How do you grip a protein surface where greasy rings, charged side chains and bare backbone sit side by side? A binder has to cover the hydrophobic parts without stranding the polar groups between them. That is the problem on this DUF3841 domain-containing protein from Paenibacillus vulneris.

Target sequence: MIIIRYWTIQTVEAWNEFSSLGYLIGSSVYAGFKNEYHWMMDQMKKRLVNYSGEYPIWVSLQEFNSLDVSGYVTGKQYVKLELEIDNQDVLVSNFSKWNECVLNNLCFFDSEQEEYIYQFAEDEGLDKEDFKKLTWERIFDPSRFGNSVLQGTTGKVDTDKVKNVEYFVAR

The starting design is a 67-residue minibinder: MSRFLRRLKEEAREELGDELDEEDEEVLEELDEDDEEEFRRILEGQGFPMPDDIMLRIFVKFVRRKR

Backbone model:
Amino acid sequence: MIIIRYWTIQTVEAWNEFSSLGYLIGSSVYAGFKNEYHWMMDQMKKRLVNYSGEYPIWVSLQEFNSLDVSGYVTGKQYVKLELEIDNQDVLVSNFSKWNECVLNNLCFFDSEQEEYIYQFAEDEGLDKEDFKKLTWERIFDPSRFGNSVLQGTTGKVDTDKVKNVEYFVAR
Amino acid sequence: MSRFLRRLKEEAREELGDELDEEDEEVLEELDEDDEEEFRRILEGQGFPMPDDIMLRIFVKFVRRKR
């Protein structure tokens, strides 16, 4: 068991609800791209031992400054939560490739491997879209992280794992 | 129309305009405050800072879902 620090932003409304429940849990209300979220949840089921199928709580592996947050509702209050979670319960992925490949259904994960995979699929008479989806799984491969921004997904998180709460107003 | 939504539309056209087709543009013109609220919920569900280039990509996917 290795306890790692992660950070997540939640609305104050969600945090108040979580505090009352005693745990953080993802909601289908925020899953605007259901198919892609369900693909990630299927990966979590395959790769995490303790995952029970909840919608994900998304976390950052790097602390960020609340003053650098963009895209939220200007003037609305949020919380930045610092979480301590067993790393066996967090599925780490390449944030940029999750967005570029999975969410946008674009190219293969790696351009060199894309050419090889297209040629292999053509030679074997296999479905290129199935191979493309298999290559998306490389977003979880630690040997390919390099300097990429990393994200994590986890299931339910007890509130006793919350080690810091910073309220901020989005700019 | 809010400043946020107006800015997103302008930035999408400036940065990703070569990828937008006529159907995308029609959806962009039709977006309203209810659509903006929905997009905001999607961003809030990510739980951490979203770089502008990635947010724009997610916004275009949101537009295409509305086609």

All structures and binding effects here are computed, and nothing has been measured. The binder meets the target mainly through helix 3, helix 4 and the loop between them. Each step is compared with the parent, meaning the best design so far.

Step 1 is K61W, which basically pushes predicted binding far downward. In helix 4, the binder's K61 lies against target F33 and L103, forms a salt bridge with E36 and hydrogen-bonds to the L103 backbone. Tryptophan is bulky and uncharged, but the mutant cannot be placed reliably on the target, so its contacts offer no explanation.

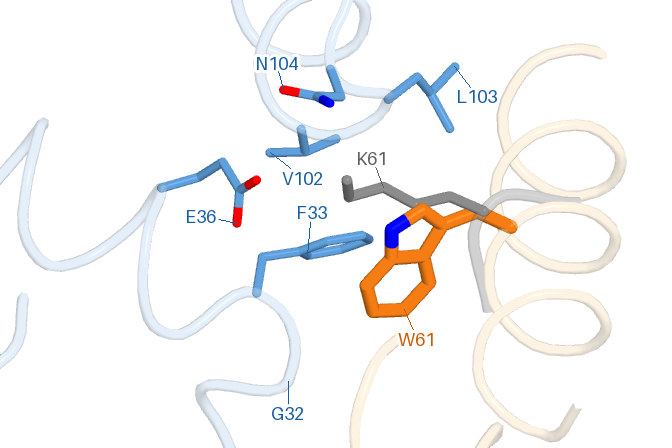
K61W near target F33, E36 and L103, with the old side chain gray, the new one orange and target residues blue. Dashes in these pictures mark polar contacts in a single prediction; only those that persist from model to model count as bonds in the text.

After step 2, I58Y, the binder is predicted to bind tighter. This helix 4 isoleucine rests on target F33 and L103. Tyrosine keeps both and reaches N99, so the larger ring probably fills the patch better. Binder Q46 also settles against target W58. I58Y goes into the parent.

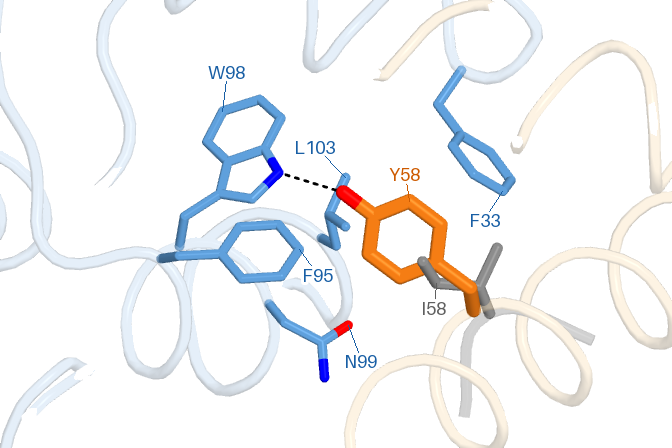
I58Y beside target F33, N99 and L103.

On this prediction, step 3, I42P, would make binding much weaker. The helix 3 isoleucine covers target G32 and F33, while proline touches only G32. Binder L43 also loses target G71, and binder I54 loses F95. Proline lacks a backbone NH, so a distorted helix could explain the spread of the damage.

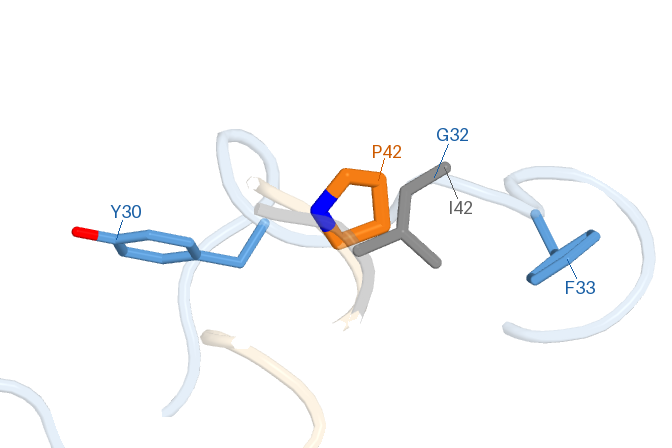
I42P beside target G32 and F33.

Step 4, K61F, pushes modelled binding downward. Phenylalanine keeps target F33 and L103 and adds N99 and N104, but gives up the E36 salt bridge and the backbone hydrogen bond. Binder F48 also slips off target W58. Extra packing apparently cannot replace the lysine's charged tip.

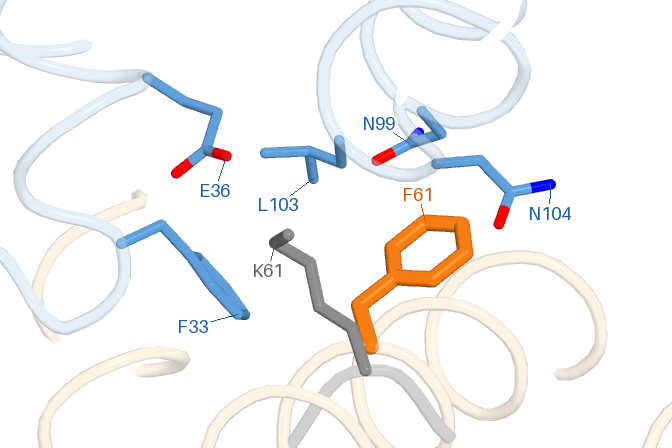
K61F among target F33, E36, N99, L103 and N104.

After K61N in step 5, the binder is expected to bind more loosely. Asparagine still touches target F33 and L103 and hydrogen-bonds to N99, while binder R65 takes over the bond to the L103 backbone and binder I54 leaves N99. Nothing replaces the salt bridge, which suggests that position 61 needs charge and reach as well as polarity.

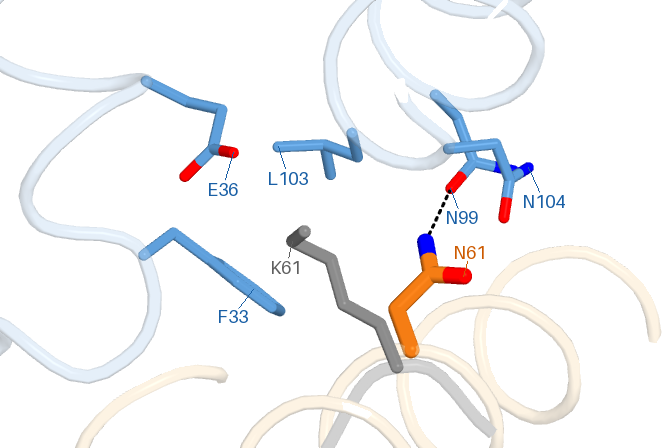
K61N near target E36, N99 and L103.

Step 6, R65H, would make predicted binding no different. In this parent, the arginine near the end of helix 4 only grazes target G32 and F33. Histidine packs against F33, but this peripheral contact seems to count for little.

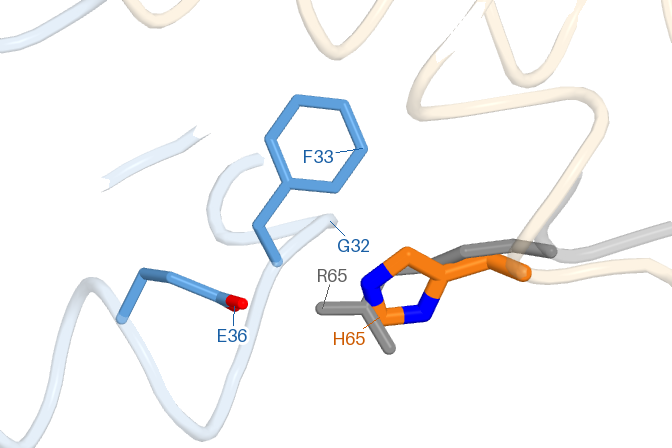
R65H beside target G32 and F33.

Basically, Q46R in step 7 pushes computed binding upward. At the end of helix 3, glutamine lies against target W58. Arginine keeps that contact and adds a hydrogen bond to Q151, plausibly thanks to its length. Elsewhere, hydrogen bonds form from the binder's M50 backbone to target S70 and from binder Y58 to N99, while binder R40 loses its bond to G71 and binder F48 leaves W58. The gain may therefore be partly indirect. Q46R joins the parent.

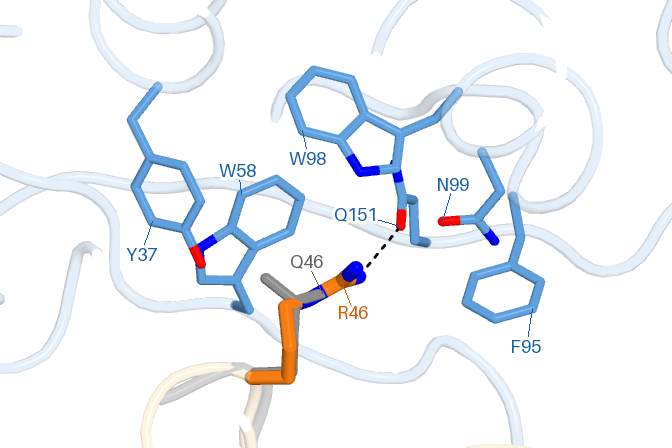
Q46R beside target W58 and Q151.

After step 8, which combines R46F, F48L and P51V, the binder is predicted to bind as before. Binder F46 trades the hydrogen bond to target Q151 for packing on F33 and Y37, keeping W58. In the loop, L48 retains phenylalanine's contacts with target V59, S60, F95 and Y72, and adds W58. Binder V51 loses proline's contact with F95 and just brushes S70, and binder M50 leaves F95 too. Gains and losses may cancel, but they cannot be separated. The parent stays.

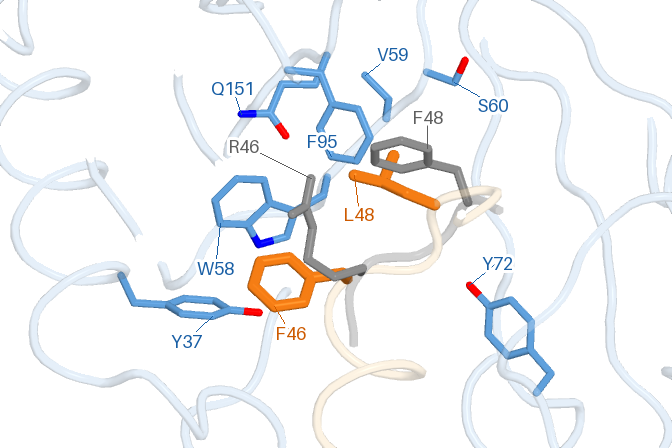
F48L and R46F among target Y37, W58, V59, S60, F95 and Q151.

On this prediction, step 9, R41Y, would leave binding about the same. The helix 3 arginine rests on target Y30, and tyrosine rests on V29 instead, apparently an even exchange.

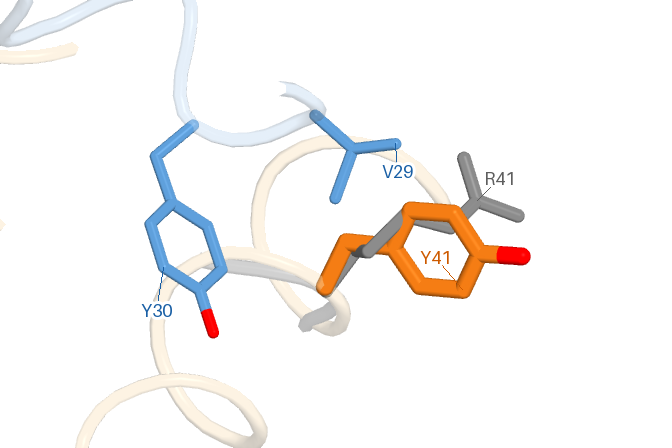
R41Y beside target V29 and Y30.

Step 10, R41W, basically moves predicted binding nowhere. Tryptophan spans both target V29 and Y30 where arginine touches Y30. With two aromatics matching arginine, neither charge nor ring size seems decisive here.

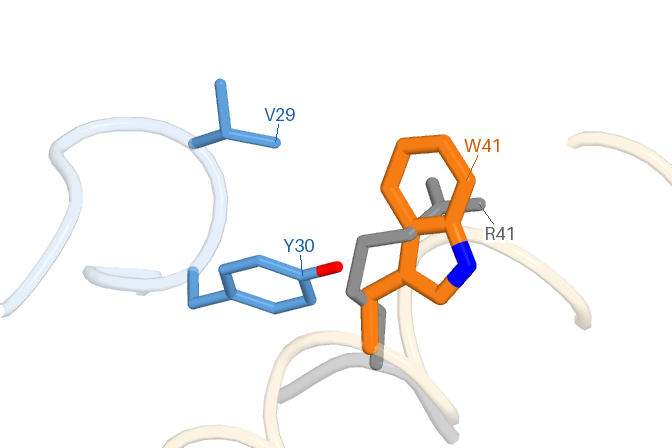
R41W beside target V29 and Y30.

After P51S in step 11, the binder is expected to bind as before. The loop proline lies on target F95, whereas serine makes no lasting contact. Other binder residues also cover F95, which may make this one dispensable.

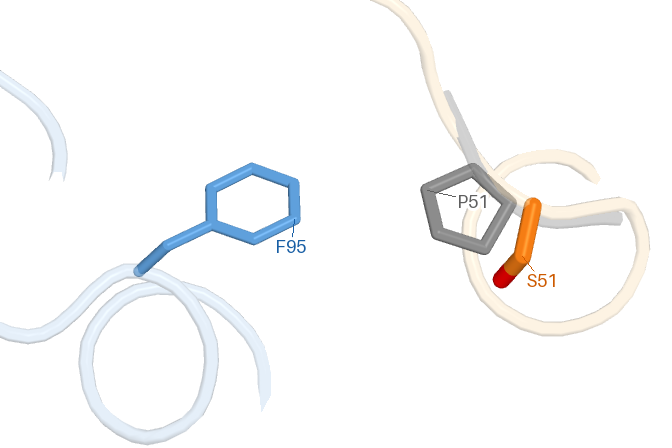
P51S near target F95.

Step 12, R46L, would make predicted binding much weaker. Leucine still touches target W58 but cannot hydrogen-bond to Q151, and a new bond from binder Y58 to target W98 does not rescue it. Phenylalanine also lacks the Q151 bond in step 8, but packs more widely and arrives with other mutations. Leucine may fall short because it offers neither a polar tip nor a broad face.

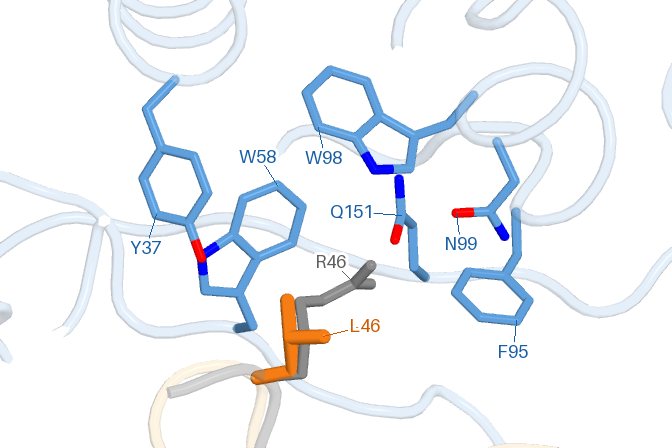
R46L near target W58, W98 and Q151.

Step 13, P49V, leaves modelled binding roughly where it is. Proline and valine both pack on target F64 and V69, although binder L43 loses G71. A small hydrophobic side chain seems sufficient at this loop position.

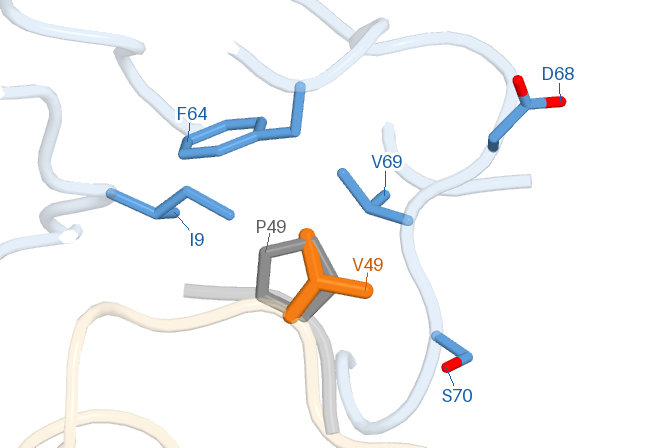
P49V beside target F64 and V69.

After step 14, which combines F4Y, F48I and M55I, the binder is predicted to bind tighter. In helix 1, Y4 skims target G71, where the parent's phenylalanine has no stable contact. Binder I48 keeps target V59, S60 and F95 and adds W58, but loses the backbone hydrogen bond to Y72. In helix 4, position 55 moves from target G71 to S70, and the binder's M50 backbone loses its bond to S70. Branched side chains may fit more snugly, but no mutation can be credited alone. All three enter the parent.

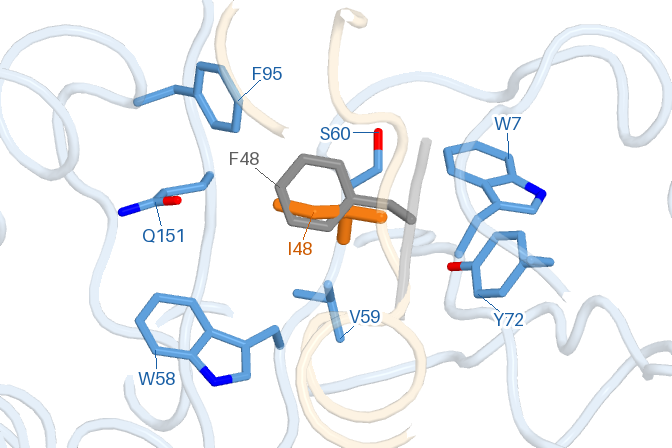
F48I among target W58, V59, S60, Y72 and F95.

On this prediction, step 15, I42F, would make binding no different. Phenylalanine keeps target F33 and exchanges G32 for V29, Y30, A31 and Y37. However, binder R41 and E44 lose Y30, E44 also loses Y72, and binder R40 approaches the like-charged target K76. The ring seems to gain contact at its neighbours' expense.

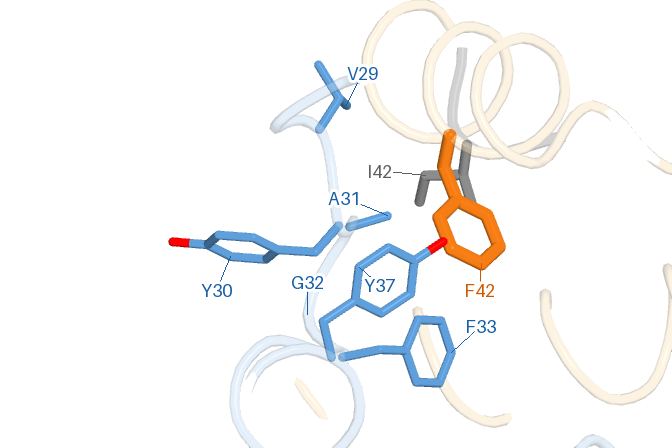
I42F among target V29, Y30, A31, F33 and Y37.

Basically, G45H in step 16 pushes predicted binding nowhere. This helix 3 glycine hardly meets target Y30, Y37 and W58. Histidine packs on Y30, but binder R41, I42 and E44 lose V29, F33 and Y30 respectively, so added bulk again appears only to redistribute the packing.

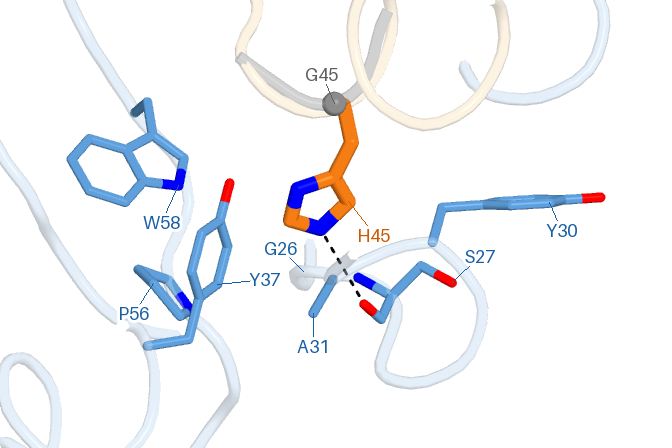
G45H near target Y30, Y37 and W58.

After R46Y in step 17, the binder is expected to bind as before. Tyrosine preserves arginine's contact with target W58 and its hydrogen bond to Q151, and adds F95 and W98, while binder E44, I48 and I55 each shed a contact. This suggests that position 46 can do without positive charge if it has reach and a polar tip. The parent is unchanged.

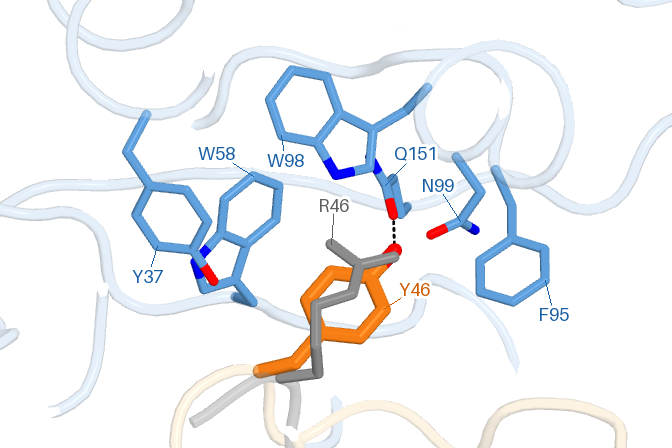
R46Y among target W58, F95, W98 and Q151.

The best design overall comes from step 14 and carries F4Y, Q46R, F48I, M55I and I58Y. It is predicted to bind far better than the start, with a confidently modelled interface.

Final sequence: MSRYLRRLKEEAREELGDELDEEDEEVLEELDEDDEEEFRRILEGRGIPMPDDIILRYFVKFVRRKR

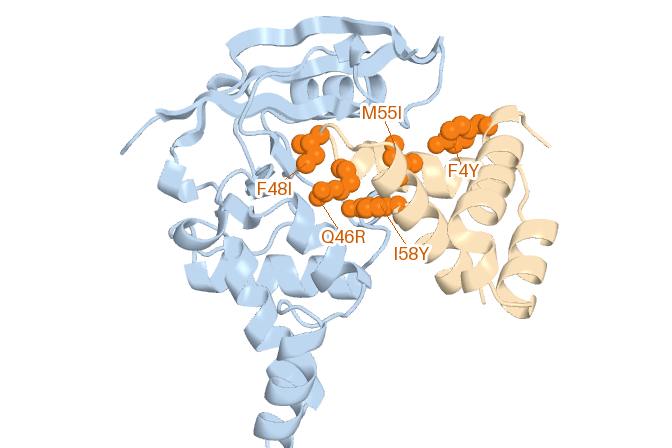
The final complex, with the target pale blue, the binder pale orange and side chains that differ from the start as orange spheres.

So what does this target want? The predictions favor side chains that combine packing with a polar end: lysine at binder position 61 for target E36 and the L103 backbone, tyrosine at 58 for F33, L103 and N99, and arginine or tyrosine at 46 for W58 and Q151. They also favor hydrophobic residues at binder 42 against target F33, at 48 against V59, S60 and F95, and at 49 against F64 and V69.

The modelled interface also rests on binder R40 bonding to the target backbone at G71 and Y72, binder E44 pairing with K76 and Y78, and binder G47 bonding to T8 and I9, though none of these binder positions is tested by mutation. Binder positions 41, 45, 51 and 65 tolerate the substitutions tried without a predicted gain. The predictions argue against proline at 42, leucine at 46, and giving up the lysine at 61 for an aromatic or a short neutral side chain.